The target is the UPF0223 protein from Bacillota.

Target sequence: MYDYPLDPSWSIDEITTVIALYNAVEKAYEGGIARHEFMNAYRAFTAIVDSQAMQKQLDRAFEKASSYSIYKVFKEAQKGVEWIQL

Starting binder sequence: GPLAELSEEEKEEIIKVFQAFRRLFKEYVEELERFGETANLSEAEAWLELIEEALSGDPRKDYTPNTLRLAARMMEEQAELFEEHLKELRAQ

The two are predicted to dock like this:
Amino acid sequence: MYDYPLDPSWSIDEITTVIALYNAVEKAYEGGIARHEFMNAYRAFTAIVDSQAMQKQLDRAFEKASSYSIYKVFKEAQKGVEWIQL
Amino acid sequence: GPLAELSEEEKEEIIKVFQAFRRLFKEYVEELERFGETANLSEAEAWLELIEEALSGDPRKDYTPNTLRLAARMMEEQAELFEEHLKELRAQ
């Protein structure tokens, strides 16, 4: 449960942005989320963690801990559906 | 979910934790202002704003169980750091 990748030494902006992304991804798998809500969280994440290598590393670590893939939710959002539910 | 589900009692305990941190961070901001400590004031105010925003909604509805626990854990860790810093300020 608390093995989600989150570093307490990150800035408050990084911590809150990453928590919001994890929350959006979990909603997508567990009950659904509006596309715009997920995309807002995702864009904030990619803006603050702007290294693609770091983004992929975090996605892999999060999926190992949660079983949920950030990238798969993003692919669903790109399909243009207004309600994402995996 | 892939991890633990939360009982209604566990959710209520976490909400009480958020409420306790709201009071703690309000006190911390006030003490930092009294001591003229500006280096930490901006960060403490940002945490207070986040807590106030979370409590203006319903954290039990706004967060999945796993992220609710994660948020509470981060607040606990930050509160411990701020309490220790406040003890140092008061000892000056």

All structures here are computed models, and the effects on binding are estimates drawn from them, untested by experiment.

Q: With tryptophan in place of the binder's Leu3 and serine in place of its Thr67, how does predicted binding compare with the working design, initially the starting sequence?

A: It falls far behind, and both swaps are dropped. Leu3, in a loop, only grazes the target, while Thr67, on helix 3, rests against target Tyr22 and hydrogen-bonds to target Asn23. Serine keeps the hydroxyl but loses a methyl group, which may loosen that fit. The variant cannot be placed reliably, so its contacts are unknown.

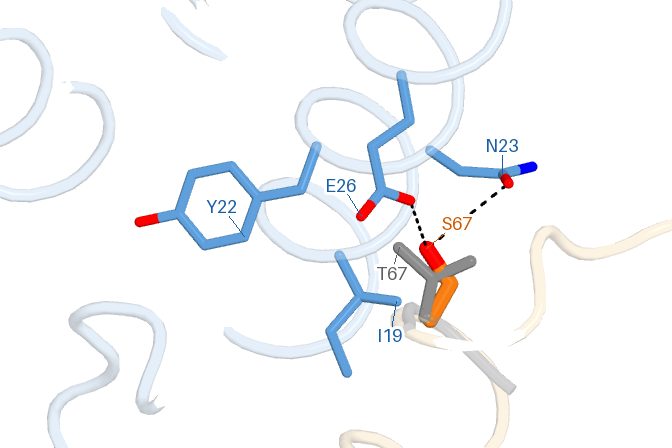
Serine in place of Thr67 near target Ile19, Tyr22, Asn23 and Glu26, with the old side chain gray, the new one orange and target residues blue. Each close-up shows one of several predicted models, with close polar atoms joined by dashes; some don't hold up in repeat predictions, and the text doesn't count them.

Q: Is the binder predicted to do worse with glutamate in place of Leu3 and arginine in place of Asp62?

A: Yes, worse, so neither swap stays. Asp62 sits in a loop and makes backbone hydrogen bonds with target Asn23 and Lys27. Putting a positive charge near that lysine could be unfavorable, but the modeled complex is too uncertain to tell.

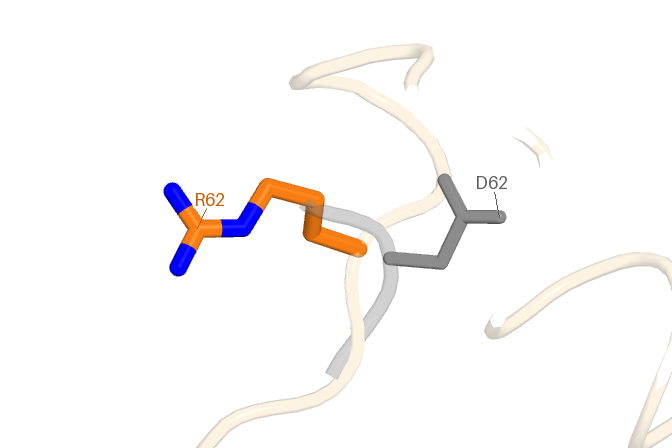
Arginine in place of Asp62, with no target residue close enough to draw.

Q: Could glutamine in place of Pro2 and tyrosine in place of Leu70 weaken the interaction?

A: Yes, a large loss is predicted, and the working design stands. The binder's loop residue Pro2 touches target Ser66 and Tyr68. Leu70, on helix 3, nestles among target Tyr2, Tyr4, Leu6, Ile19 and Tyr22. Tyrosine may be too large for that space, though no dependable binding position emerges to check.

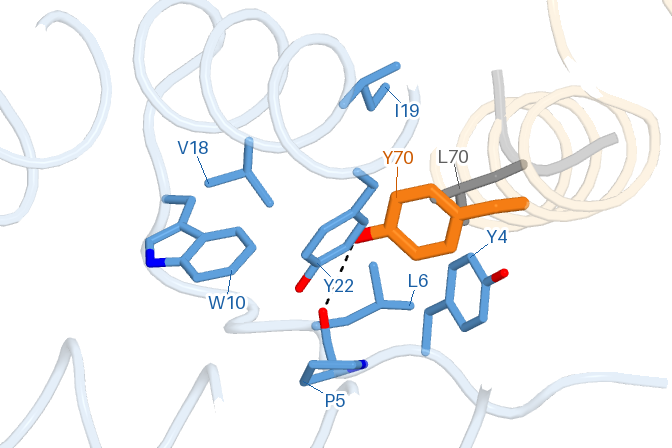
Tyrosine in place of Leu70, with target residues including Tyr4, Leu6, Ile19 and Tyr22.

Q: How does a variant with phenylalanine in place of Leu3 and isoleucine in place of Leu50 stack up?

A: It trails the working design in predicted binding and is set aside. Leu50, on helix 2, leans on target Thr16. Isoleucine branches closer to the backbone and might fit differently, but the uncertain model cannot separate its effect from the phenylalanine's.

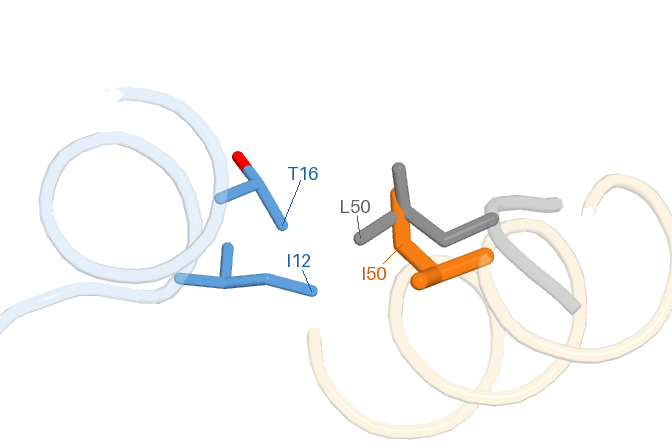
Isoleucine in place of Leu50 near target Ile12 and Thr16.

Q: Is binding expected to be worse with valine in place of Pro2 and asparagine in place of Ala46?

A: Yes, and both are discarded. Valine gives up proline's contacts with target Ser66 and Tyr68 and merely brushes target Glu30. On helix 2, asparagine still meets target Ile12, but a polar amide is probably a poorer partner than alanine for that hydrocarbon. Binder Arg73 also loses touch with target Tyr2.

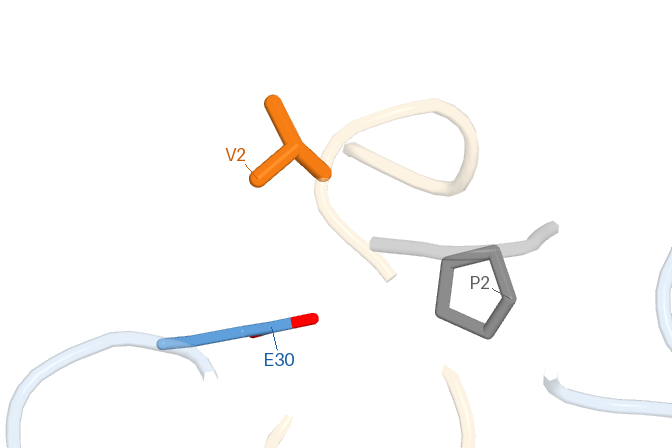
Valine in place of Pro2 near target Glu30, with the old binder laid onto the new pose.

Q: Could lysine in place of Arg22 and asparagine in place of Leu70 weaken the interaction?

A: Unlikely; the model has them strengthening it, and both enter the working design. Binder position 22, on helix 1, has no lasting target contact either way. Asn70 trades most of leucine's nonpolar contacts for hydrogen bonds to the backbone of target Tyr2 and Tyr4, and still lies against Tyr4.

Binder Asn66 shifts a hydrogen bond from target Tyr4 to the backbone of target Tyr2, and binder Leu3 settles against target Glu30. Pairing with the backbone of the target's N-terminal loop plausibly outweighs the lost packing, though the swaps are not tested separately.

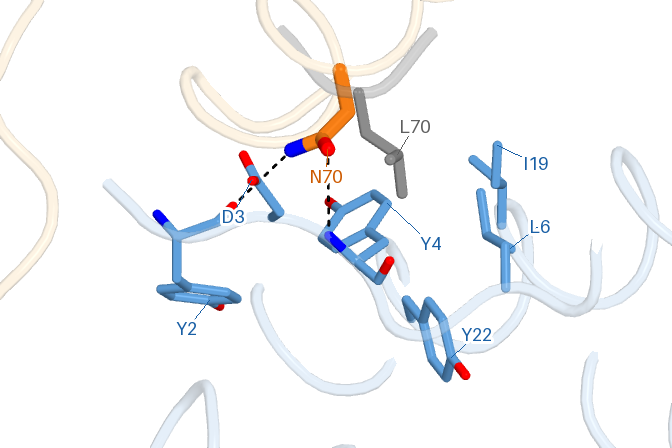
Asparagine in place of Leu70, with target Tyr2, Asp3, Tyr4, Leu6, Ile19 and Tyr22.

Q: Where do isoleucine in place of Ala4 and histidine in place of Asn66 leave predicted binding?

A: Far behind the working design, which is unchanged. Ala4, in a loop, hardly reaches target Met1. Asn66, on helix 3, links the backbone of target Tyr2 with target Glu26 through hydrogen bonds. A histidine ring may not reproduce that geometry, but the variant's placement is unresolved.

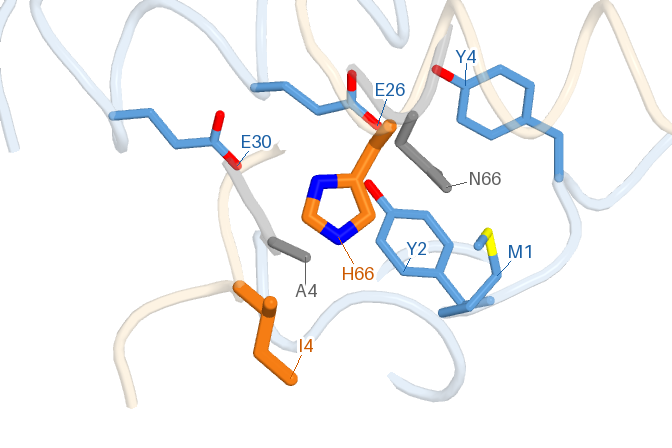
Histidine in place of Asn66 and isoleucine in place of Ala4, with target Met1, Tyr2, Tyr4, Glu26 and Glu30.

Q: Does the binder fare worse with glutamate in place of Lys61 and tryptophan in place of Tyr63?

A: Yes, predicted binding declines, and neither is kept. In this binder loop, position 61 stays clear of the target and position 63 only skims target Asn23, before and after. Binder Asn70 and Met74 even gain contacts with target Asp3 and Leu6, respectively, so the contacts do not explain the decline.

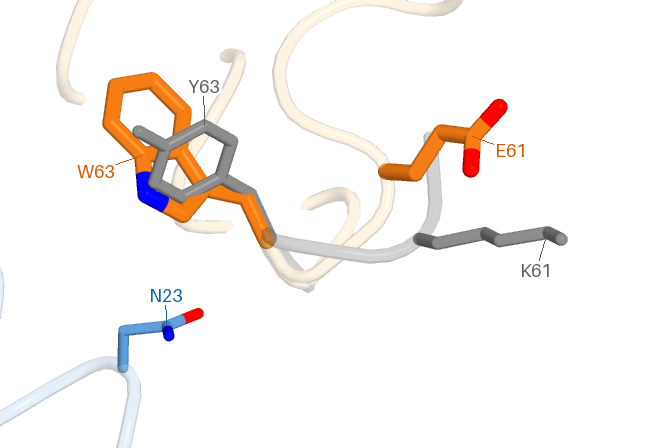
Tryptophan in place of Tyr63 and glutamate in place of Lys61, with target Asn23.

Q: Might serine in place of Gly1 and glutamate in place of Asn40 weaken the interaction?

A: Probably not; stronger binding is predicted, and both are carried forward. Gly1 has no persistent contact in the working design, and serine comes only lightly against target Tyr29 and Glu30. Binder position 40, on helix 2, makes no steady contact with either side chain. The contacts offer little explanation for the gain.

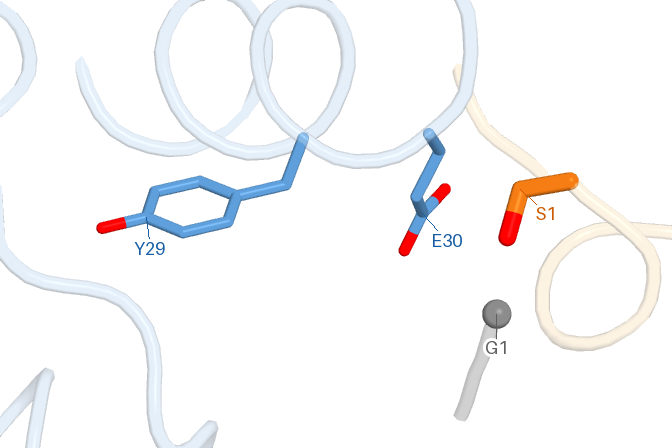
Serine in place of Gly1 near target Tyr29 and Glu30, with the old binder laid onto the new pose.

Q: How does the binder compare with lysine in place of Ser1 and methionine in place of Asn66?

A: It lags far behind in predicted binding, so both swaps go. Ser1 is peripheral, whereas Asn66 hydrogen-bonds to target Tyr2 and Glu26, which methionine's side chain cannot do in the same way. That is the likelier cause, although the model finds no trustworthy arrangement.

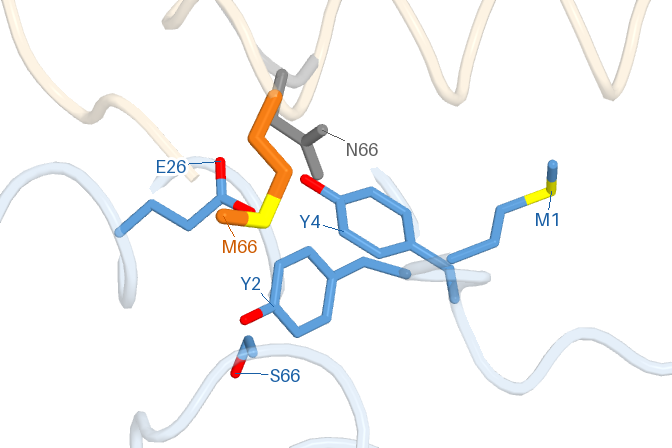
Methionine in place of Asn66, with target Met1, Tyr2, Tyr4, Glu26 and Ser66.

Q: Is predicted binding worse with phenylalanine in place of Asp62 and glutamate in place of Asn66?

A: Yes, much worse, and the pair is rejected. Both positions lose residues that hydrogen-bond to the target. Glutamate lacks asparagine's amide donor and could also repel target Glu26. With the complex poorly defined, neither swap can be singled out.

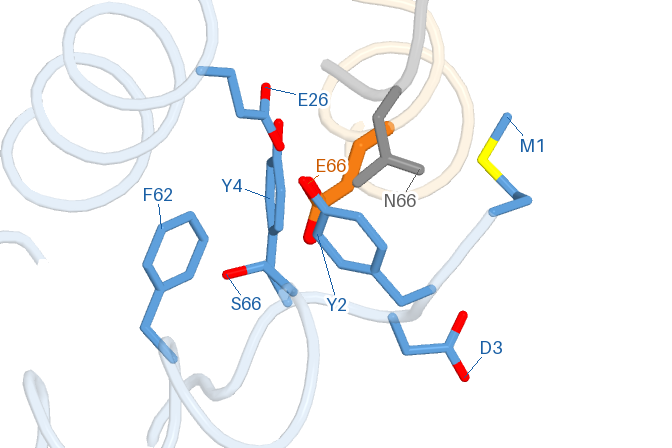
Glutamate in place of Asn66, with target residues including Tyr2, Tyr4 and Glu26, and the variant laid onto the earlier design's pose.

Q: Could glycine in place of Asp62 and glutamate in place of Asn70 weaken the interaction?

A: Yes, severely by this prediction, and the working design holds. Glycine may loosen the binder loop beside target Asn23 and Lys27. Glutamate cannot donate hydrogen bonds to the target's backbone as Asn70 can, and it brings negative charge toward target Asp3. No reliable pose is available to confirm either idea.

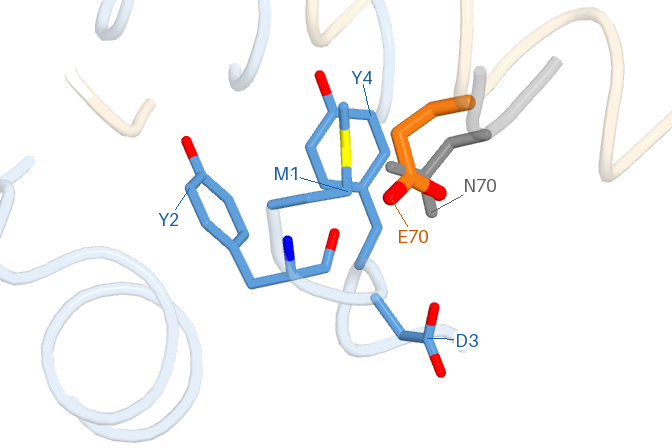
Glutamate in place of Asn70 near target Met1, Tyr2, Asp3 and Tyr4, with the variant laid onto the earlier design's pose.

Q: How do isoleucine in place of Lys61 and glycine in place of Asp62 measure up?

A: Far behind in predicted binding, so they are left out. Binder position 61 just brushes target Lys27 either way, but Gly62 loses the backbone hydrogen bonds to target Asn23 and Lys27. Binder Thr64 and Thr67 lose their hold on target Glu26, and binder Leu50 leaves target Thr16, losses that new packing elsewhere apparently cannot offset. Aspartate may help shape the loop, showing how a side chain could matter even when the bonds involve backbone.

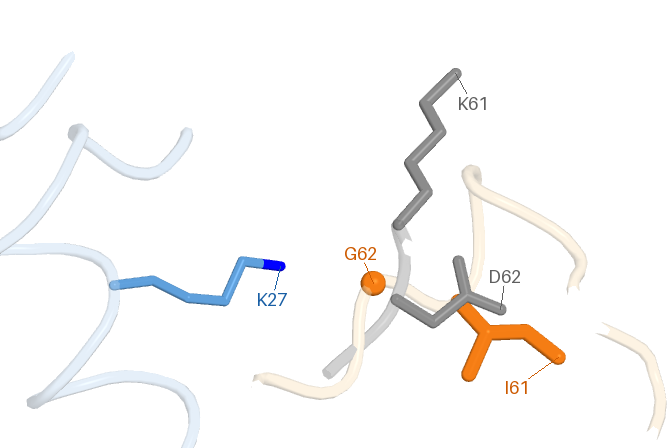
Glycine in place of Asp62 and isoleucine in place of Lys61, with target Lys27.

Q: Is the binder expected to do worse with isoleucine in place of Tyr63 and leucine in place of Pro65?

A: Yes, far worse, and neither is adopted. Tyr63 only grazes target Asn23, and Pro65 target Met1, so direct contacts explain little. Proline may set the start of helix 3 and position nearby binder Thr64 and Asn66, but the variant's binding mode is unclear.

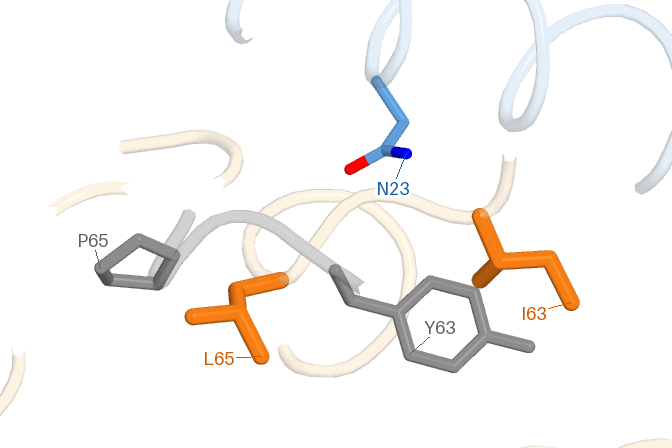
Isoleucine in place of Tyr63 and leucine in place of Pro65, with target Asn23 and the variant laid onto the earlier design's pose.

Q: Could arginine in place of Leu50 and histidine in place of Asn70 weaken the interaction?

A: Unlikely; they are predicted to strengthen it, and both join the working design. Arg50 gives up leucine's contact with target Ile12, keeps that with target Thr16 and forms a salt bridge with target Asp13. His70 stays against target Tyr4 but loses asparagine's backbone hydrogen bonds, while binder Asn66 gains packing and a hydrogen bond with that tyrosine. The salt bridge is an appealing explanation, but either swap could contribute.

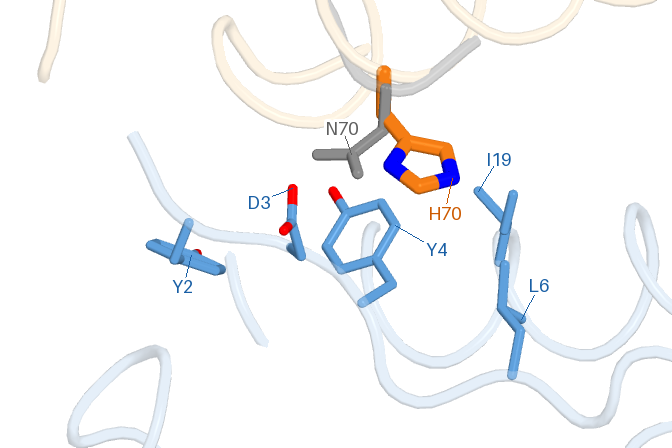
Histidine in place of Asn70, with target Tyr2, Asp3, Tyr4, Leu6 and Ile19.

Q: How does a variant with serine in place of Leu3 and aspartate in place of Glu53 stack up?

A: Roughly level in predicted binding, so the working design stays. The smaller serine retains only a faint contact with target Glu30, and binder position 53, on helix 2, has no regular target partner before or after. Leucine's contact appears to add little.

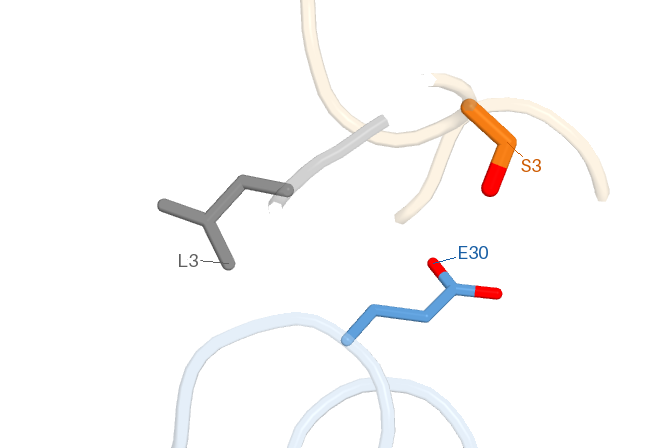
Serine in place of Leu3 near target Glu30, with the old binder laid onto the new pose.

Q: Is predicted binding worse with asparagine in place of Pro2 and phenylalanine in place of Thr67?

A: Yes, and both are dropped. Asn2 loses proline's slight contact with target Glu30. Phe67 keeps a backbone hydrogen bond with target Tyr4 and lies against target Tyr4, Ile19 and Asn23, but lacks the hydroxyl that bonds to target Tyr4, Asn23 and Glu26. Binder Asn66 also lets go of target Tyr4. The added packing, and a new hydrogen bond from binder Arg50 to target Thr16, seem not to repay those losses.

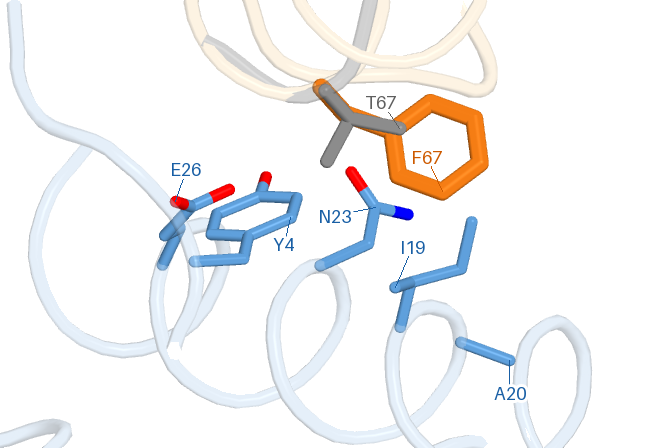
Phenylalanine in place of Thr67, with target Tyr4, Ile19, Ala20, Asn23 and Glu26.

The best design overall carries Ser1, Lys22, Glu40, Arg50 and His70. It is predicted to bind far better than the start, with a confidently modeled interface.

Final binder sequence: SPLAELSEEEKEEIIKVFQAFKRLFKEYVEELERFGETAELSEAEAWLERIEEALSGDPRKDYTPNTLRHAARMMEEQAELFEEHLKELRAQ

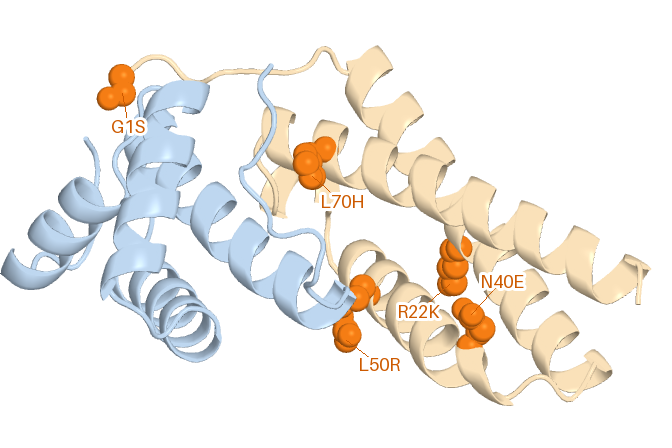
The final complex, with the target pale blue, the binder pale orange and side chains that differ from the start as orange spheres.

For this target, the predictions favor a polar core: binder Asp62, Thr64, Asn66 and Thr67, hydrogen-bonding to target Asn23, Glu26 and Lys27 and to the N-terminal loop at Tyr2 and Tyr4. Every variant that replaces Asp62, Asn66 or Thr67 scores lower, though always with another swap present. At binder position 70, they favor a modestly sized polar residue, asparagine or histidine, against target Tyr4.

Around that core, the favored design sets binder Arg50 and Arg73 opposite target Asp13 and Asp3, respectively. Nonpolar binder side chains cover the target's isoleucines, Trp47 on Ile12 and Met74 on Ile15 and Ile19. The predictions argue against glutamate at binder positions 66 and 70, tyrosine at 70, trading the core's hydrogen bonds for hydrophobic bulk, and disturbing the stretch from 61 to 65 that leads into helix 3.